User: I have a 70-residue minibinder directed at a bacterial redoxin domain-containing protein.

Starting design: GVEKGKELLAQFFNENELKIYMKNQKATPKELKELIRLYRLHKKTGKKSKKIPRRFYRIYKRIKRRRKRQ

Target: MKRTTILLGSALAAVALAGGVSSGLNKGEDVTPFHPSHFAGPLANTTNCFPCTFQNRPQVQVWVNGDSLPNVAKIAKSLSAAMKENQKAEFKALVVFVAEGAQAESIKNYGVALSKRDGFSGIAMATISPKDASIKNYKINLSPEVKNTVLVYRNWKVQDKLVNLTSDEKGLKTLEASIQSVVK

Backbone model:
């Protein structure tokens, strides 16, 4: 059967009953090294591997595929707050935008400005080409209906994934619960 | 398998990343030494060898099976 876009669960915005959309590594699968172009946060101006840097620490990666920048900003602000609240567990967060060329430059300008504002401290921000091998390795679905994919993991193993995470109260509470599953 | 071994080898940008990942998976020093040896050989020989990716994947799976029991 051809892959059909289905958004599942509350984190997927419960959008579709007309087949499945799936994106991202499943629970129990390993995250793997990858080398995005970091433009903000602790790895800025490198292509360093985020999971290699932070190793077994609890981590989240937000893969952005054309999502609205206001939605992403609210998610990033929530992640920065979660990093402060879970500093003892050394929780780390990355927002990686799938983009290249002029789009990537536009995103970089926006994200650099965002990273300077209060409430965005410590968030790694990067771009990655849609042609990069990590798209396949992370099972990221680049279909237009998949705006973001969120992977929550520790010890290199995915604990939870969220697709099309929204930044309303319900969406952010879902994200918070997923983070708590790896920081406790 | 050979194909999964090739896919796995390709995920590591360099030896240091392989070392970090496998240490985090609790590879023994002996396992780590052999995995690094196979990685170096794979980089030298490219895709010609079937033995290198097969053995690499076999050691990886042993490590992963051990980790699941812990």
């Amino acid at each position: 059967m051809k892959r059909t876009t289905i958004l599942l669960g509350s984190a997927l915005a419960a959008v579709a009953l007309a087949g499945g959309v799936s994106s991202g590594l499943n629970k129990g699968e390993d995250v793997t090294p990858f080398h995005p172009s970091h433009f903000a946060g602790p790895l800025a101006n490198t292509t360093n591997c985020f999971p290699c840097t932070f190793q077994n620490r609890p981590q989240v990666q937000v893969w952005v595929n054309g999502d609205s920048l206001p939605n992403v900003a609210k998610i990033a602000k929530s992640l920065s707050a979660a990093m402060k609240e879970n500093q003892k567990a050394e929780f780390k967060a990355l927002v990686v935008f799938v983009a290249e060329g002029a789009q990537a430059e536009s995103i970089k300008n926006y994200g650099v400005a965002l990273s300077k504002r209060d409430g965005f401290s410590g968030i790694a921000m990067a771009t990655i080409s849609p042609k990069d091998a990590s798209i396949k390795n992370y099972k990221i679905n680049l279909s237009p209906e998949v705006k973001n994919t969120v992977l929550v993991y520790r010890n290199w193993k995915v604990q939870d994934k969220l697709v099309n995470l929204t930044s309303d109260e319900k969406g952010l509470k879902t994200l918070e619960a997923s983070i708590q599953s790896v920081v406790k | 398998g050979v194909e999964k071994g090739k896919e796995l080898l390709a995920q590591f940008f360099n030896e240091n990343e392989l070392k970090i990942y496998m240490k985090n998976q609790k590879a023994t020093p002996k396992e780590l030494k052999e995995l690094i040896r196979l990685y170096r050989l794979h980089k030298k020989t490219g895709k010609k060898s079937k033995k290198i990716p097969r053995r690499f994947y076999r050691i990886y799976k042993r490590i992963k099976r051990r980790r699941k029991r812990q």

How does the design sit on the target?

Advisor: All the structures and binding outcomes here come from computation, and none from measurement. Binder Gln11, in helix 1, rests on target Thr32, while Phe12 and Phe13 in the following loop meet target Pro33 and His35, respectively. In binder helix 2, Glu17 contacts target His35 and Cys52, Ile20 lies against target Gln55, Tyr21 reaches target Asp30 and Trp156, and Asn24 touches target Gln55, Asn56 and Trp156. From helix 4, binder Lys64 forms a salt bridge with target Asp30.

User: Binder Glu17 hydrogen-bonds to target His35 and leans on Cys52. Would p.Glu17His help or hurt the interaction?

Advisor: Hurt, and badly, according to the prediction. The mutant has no reliable placement on the target. Histidine replaces a flexible, negatively charged side chain with a mostly neutral ring, which may be a poor partner for target His35.

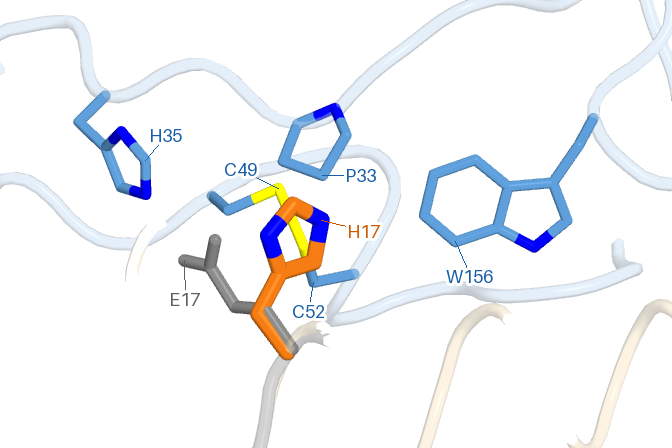
Binder p.Glu17His, overlaid on the earlier pose, with the old side chain gray, the new one orange, and target Pro33, His35, Cys49, Cys52 and Trp156 blue. Each close-up shows one of several predicted models, with close polar atoms joined by dashes; the text goes by what most predictions agree on, which may be fewer bonds.

User: Binder Phe13 touches target His35, and binder Tyr21 hydrogen-bonds to target Asp30 while resting on Trp156. Tell me plainly whether p.Phe13Leu + p.Tyr21Gln helps or harms binding.

Advisor: It harms predicted binding severely, leaving no trustworthy pose. Losing both aromatic rings may remove broad surfaces that fit against the target's own rings, but neither mutation can be blamed alone.

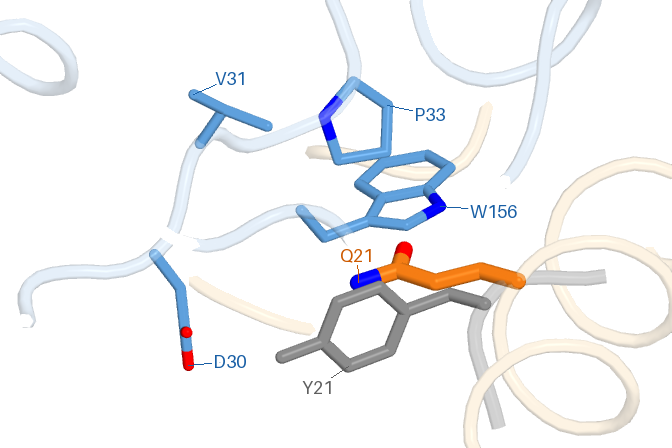
Binder p.Tyr21Gln with target Asp30, Val31, Pro33 and Trp156.

User: Binder Gln11 lies on target Thr32, and binder Glu17 bonds to target His35. Would swapping the working design for p.Gln11His + p.Glu17Leu improve our hit?

Advisor: No, it is a large predicted setback, with no dependable binding position. Leucine cannot hydrogen-bond through its side chain, which is a plausible cause, although the histidine may contribute. The starting sequence remains the working design.

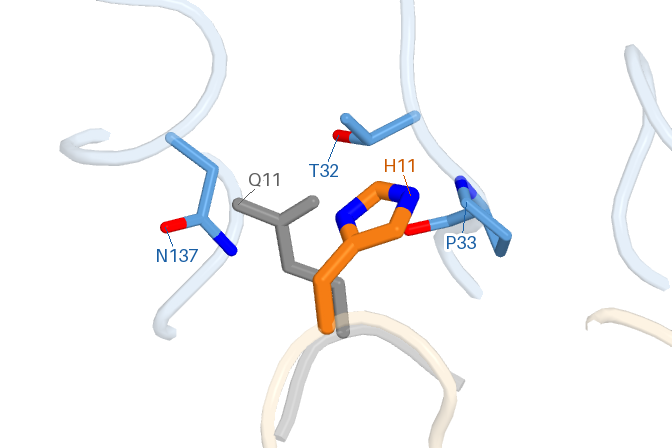
Binder p.Gln11His, overlaid on the earlier pose, with target Thr32, Pro33 and Asn137.

User: Back to binder Phe13, on target His35, and binder Tyr21, on target Asp30 and Trp156. Would p.Phe13Lys + p.Tyr21Trp disrupt binding?

Advisor: No, it enhances predicted binding, and this mutant becomes the working design. Binder Lys13 still lies along target His35 and adds a hydrogen bond to Thr47. Binder Trp21 keeps target Trp156 but gives up the bond to Asp30, against which binder Lys64 now also packs. Lysine's long, amine-tipped chain or tryptophan's larger ring could account for the gain, but their effects are not separated.

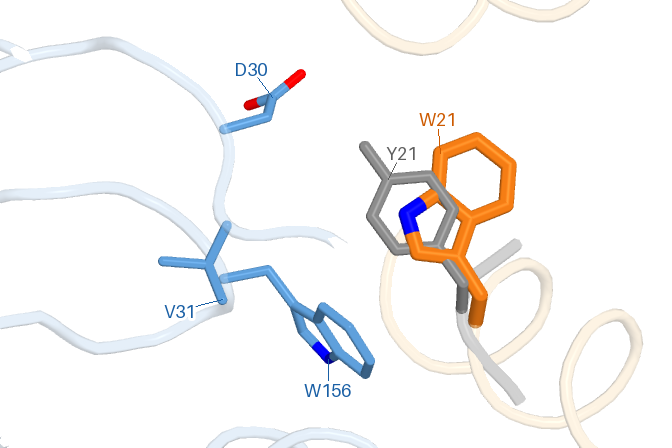
Binder p.Tyr21Trp with target Asp30, Val31 and Trp156.

User: I need a binder at least as good as the working design, whose Glu17 still meets target His35 and Cys52. Does p.Glu17Met clear that bar?

Advisor: No, it is predicted to fall far short, and it cannot be placed with confidence. Methionine is long and flexible but has no carboxylate, so filling the space is apparently not enough.

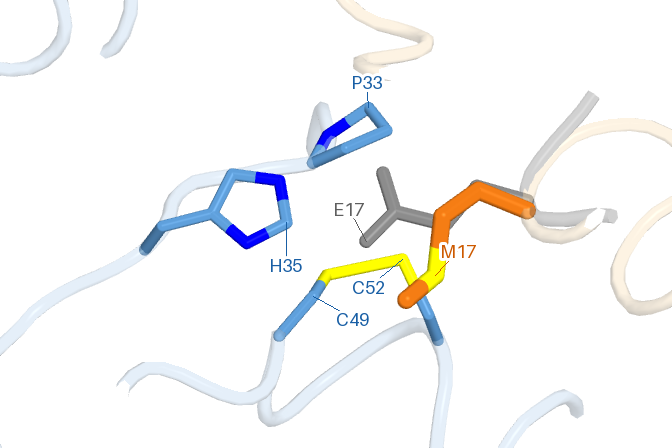
Binder p.Glu17Met with target Pro33, His35, Cys49 and Cys52.

User: Would p.Glu17Asn, which puts an amide at that same contact with target His35, hurt how this binder sticks?

Advisor: Yes, it's predicted to hurt a great deal. Binder Asn17 still hydrogen-bonds to target His35 and touches Cys52, but no longer packs against the histidine, and binder Lys13 loses its bond to target Thr47. Shorter reach or the missing charge may be responsible.

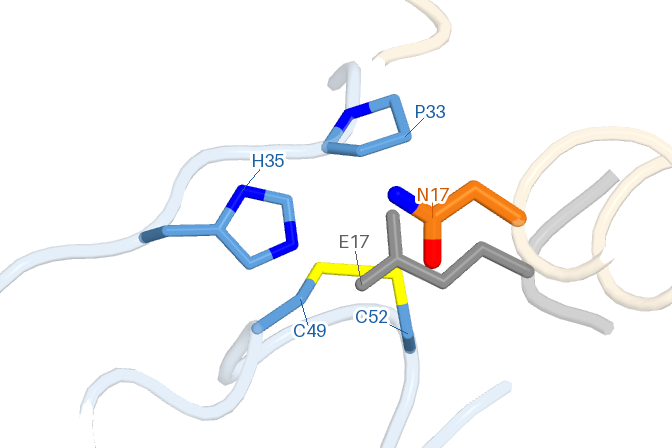
Binder p.Glu17Asn with target Pro33, His35, Cys49 and Cys52.

User: Binder Glu7, in helix 1, only grazes target Lys136. Would p.Glu7Arg help or hurt?

Advisor: Neither, really, in the prediction. Binder Arg7 brings a positive charge near target Lys136, but flexible side chains at the edge of an interface can probably accommodate that. The working design keeps Glu7.

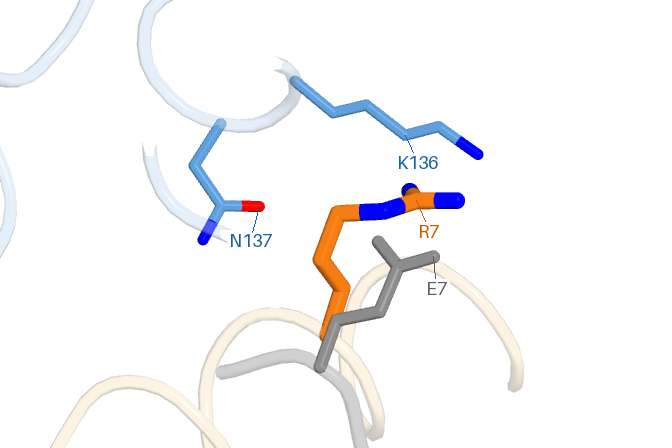
Binder p.Glu7Arg with target Lys136 and Asn137.

User: In the working design, Gln11 both touches and hydrogen-bonds to target Thr32. Tell me plainly whether p.Gln11Leu helps or harms.

Advisor: It helps predicted binding and is carried forward. Binder Leu11 forfeits the hydrogen bond but covers both target Thr32 and Pro33, while binder Asn24 stops packing against target Gln55. Leucine probably suits the nonpolar patch formed by the threonine methyl group and the proline ring.

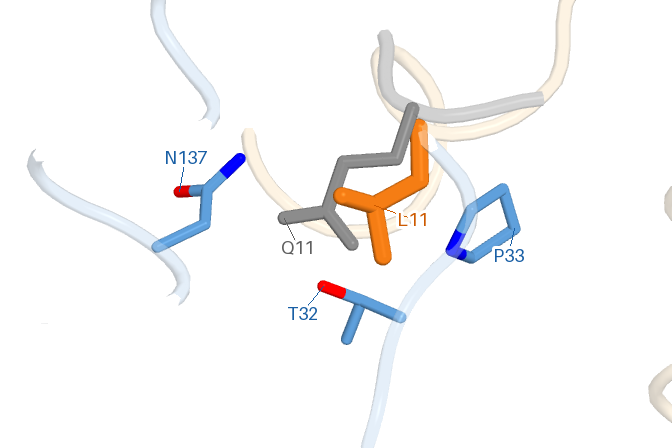
Binder p.Gln11Leu with target Thr32, Pro33 and Asn137.

User: Next door, binder Phe12 rests on target Pro33. Would switching to p.Phe12Lys improve our hit?

Advisor: No, the computed result is a major setback, without a credible pose. Aromatic rings stack well against proline, and a charged, flexible lysine is probably a poor substitute for that flat surface.

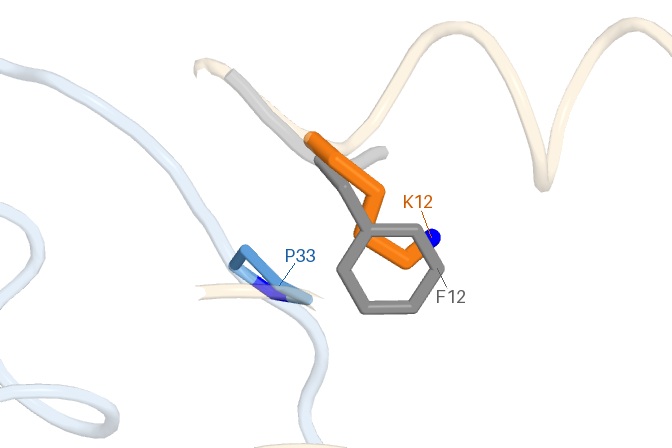
Binder p.Phe12Lys with target Pro33.

User: Binder Lys43, in helix 3, makes no lasting contact with the target. Would p.Lys43Leu disrupt binding?

Advisor: No, predicted binding looks undisturbed. Leucine makes no lasting contact either, presumably because the position lies outside the interface. The mutation is not kept.

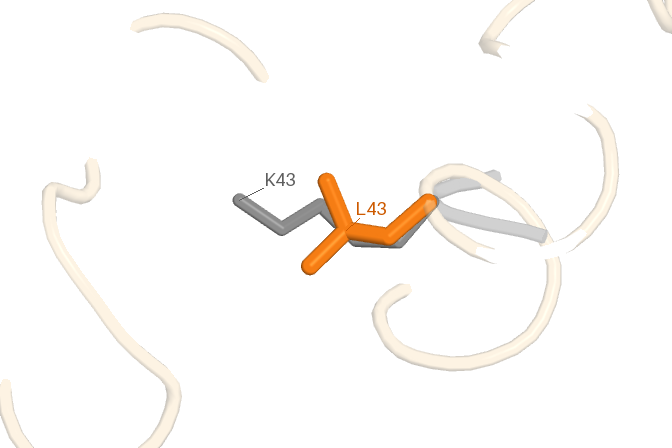
Binder p.Lys43Leu, with no target residue near enough to draw.

User: Binder Trp21 lies against target Trp156, while binder Lys23, also in helix 2, has no regular target partner. Is p.Trp21Tyr + p.Lys23Arg at least as good as the working design?

Advisor: Yes, it is predicted to match it. Binder Tyr21 touches target Pro33 and Trp156, and binder Arg23 stays unengaged. Either aromatic ring seems workable at position 21. With no gain, the working design stays as it is.

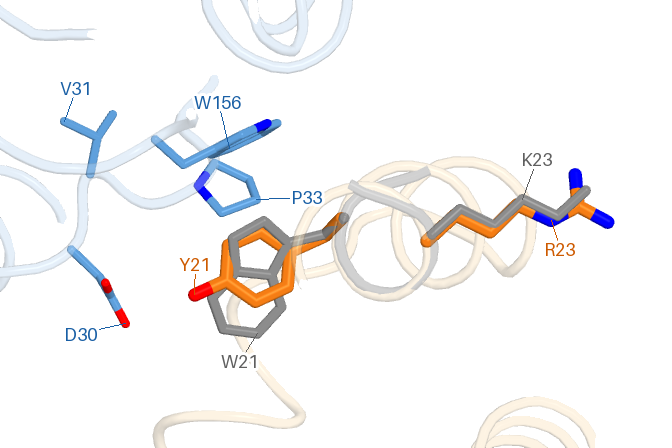
Binder p.Trp21Tyr + p.Lys23Arg with target Asp30, Val31, Pro33 and Trp156.

User: Binder Lys13 touches target His35 and bonds to Thr47, and binder Tyr60, in helix 4, hydrogen-bonds to target Asp30. Would p.Lys13Asn + p.Tyr60Gln hurt how the binder sticks?

Advisor: No, no real effect is expected. Binder Asn13 keeps target His35, but both of those hydrogen bonds go, and binder Gln60 finds no stable partner. Binder Trp21 gains contact with target Pro33 and a hydrogen bond to the Val31 backbone. Binder Asn24 trades its bonds to target Gln55 and Trp156, and its contact with Asn56, for a bond to the Asn155 backbone. The gains may offset the losses, and neither mutation is kept.

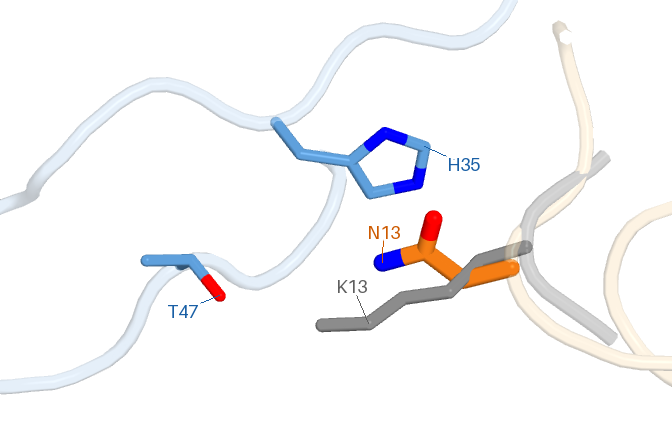
Binder p.Lys13Asn with target His35 and Thr47.

User: Would p.Lys23Arg alone help or hurt, given that binder Lys23 has no consistent contact with the target?

Advisor: Neither, really, as modelled. Arginine stays clear of the target too, and Lys23 remains. This suggests that the earlier paired mutant conceals no trade-off, and that tyrosine and tryptophan are about equal at binder position 21 in this background.

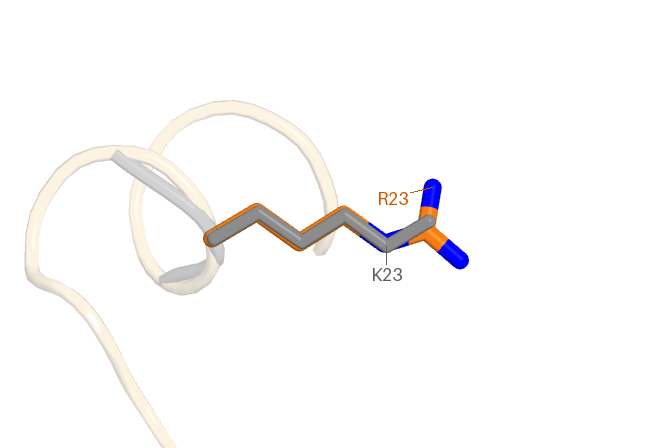
Binder p.Lys23Arg, with no target residue close enough to show.

User: Glutamine is nearly the same shape as binder Glu17, which meets target His35 and Cys52. Tell me plainly whether p.Glu17Gln helps or harms.

Advisor: It greatly harms predicted binding. Binder Gln17 retains the hydrogen bond to target His35 and the contact with Cys52, but loses its packing against the histidine, and binder Leu11 slips off target Pro33. Since length and hydrogen bonding survive, the negative charge is the likeliest missing ingredient. Every replacement tried here lacks it, and a carboxylate would particularly suit target His35 if that ring is protonated.

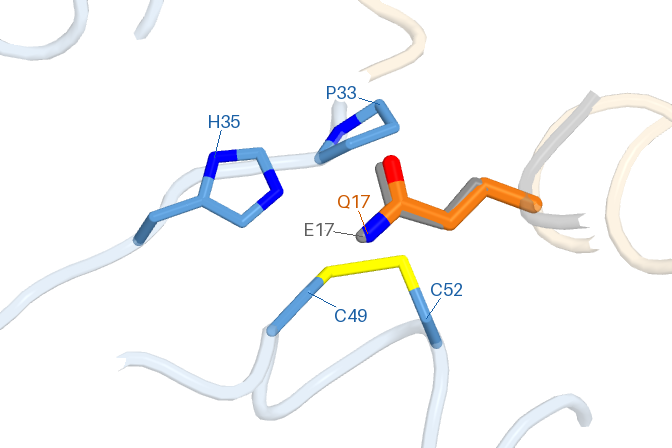
Binder p.Glu17Gln with target Pro33, His35, Cys49 and Cys52.

User: Binder Lys26, in the loop after helix 2, has no persistent target contact. Would swapping the working design for p.Lys26Gly improve our hit?

Advisor: Yes, it is a predicted improvement, and it becomes the working design. Gly26 does not engage the target itself. However, binder Trp21 now hydrogen-bonds to the backbone of target Val31 and rests on Thr32 and Pro33, while binder Asn24 loses its bonds to target Gln55 and Trp156 and its contact with Asn56. Glycine's backbone freedom may let helix 2 settle differently. A similar shift brings no gain in p.Lys13Asn + p.Tyr60Gln, so the contacts do not fully explain the result.

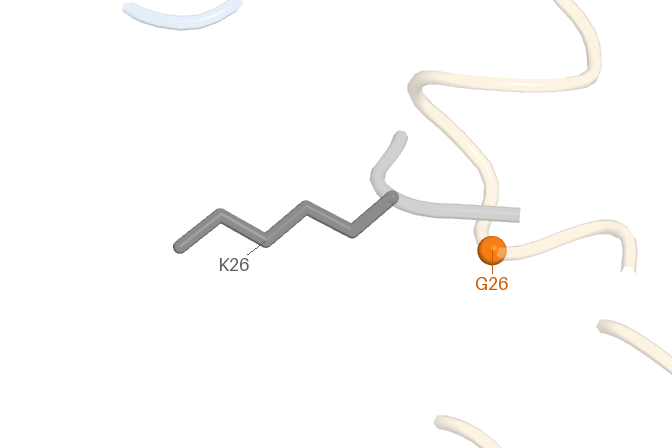
Binder p.Lys26Gly, with no target residue within drawing distance.

User: Which design comes out best overall?

Advisor: The one carrying p.Gln11Leu + p.Phe13Lys + p.Tyr21Trp + p.Lys26Gly. It is predicted to bind far better than the starting design, and its interface is modelled with confidence.

Final design: GVEKGKELLALFKNENELKIWMKNQGATPKELKELIRLYRLHKKTGKKSKKIPRRFYRIYKRIKRRRKRQ

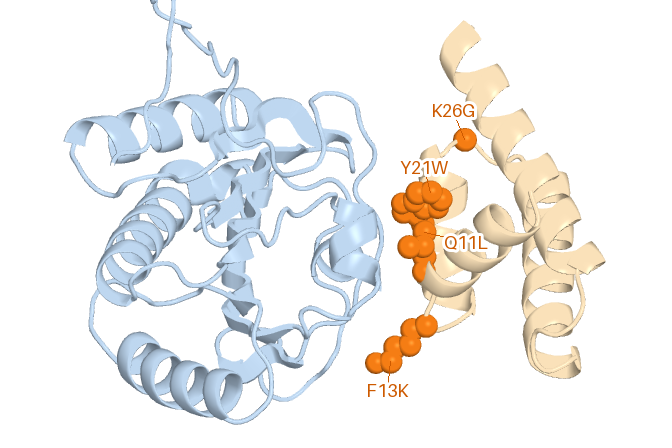
The final complex, with the target pale blue, the binder pale orange, and side chains that differ from the start as orange spheres.

User: What does this target want from a binder?

Advisor: The predictions favor nonpolar cover over target Thr32 and Pro33, next to an acidic partner for target His35. On the binder, that means leucine at 11, phenylalanine at 12 and glutamate at 17. They also favor an aromatic ring at binder position 21, either tryptophan or tyrosine, against target Trp156, and glycine in the binder loop at 26.

Binder position 13 seems more tolerant, since phenylalanine, lysine and asparagine all reach target His35, with lysine adding a bond to Thr47. Around this core, binder Ile20 rests on target Gln55 and binder Lys64 pairs with target Asp30, though neither is tested by mutation. Binder Glu7 forms a salt bridge with target Lys136 in the final design, but reversing its charge in an earlier one makes little predicted difference, as do the substitutions at binder positions 23 and 43.

The predictions argue against putting lysine at binder position 12, removing the rings at 13 and 21 together, and above all replacing Glu17, even with an amide that preserves its hydrogen bond.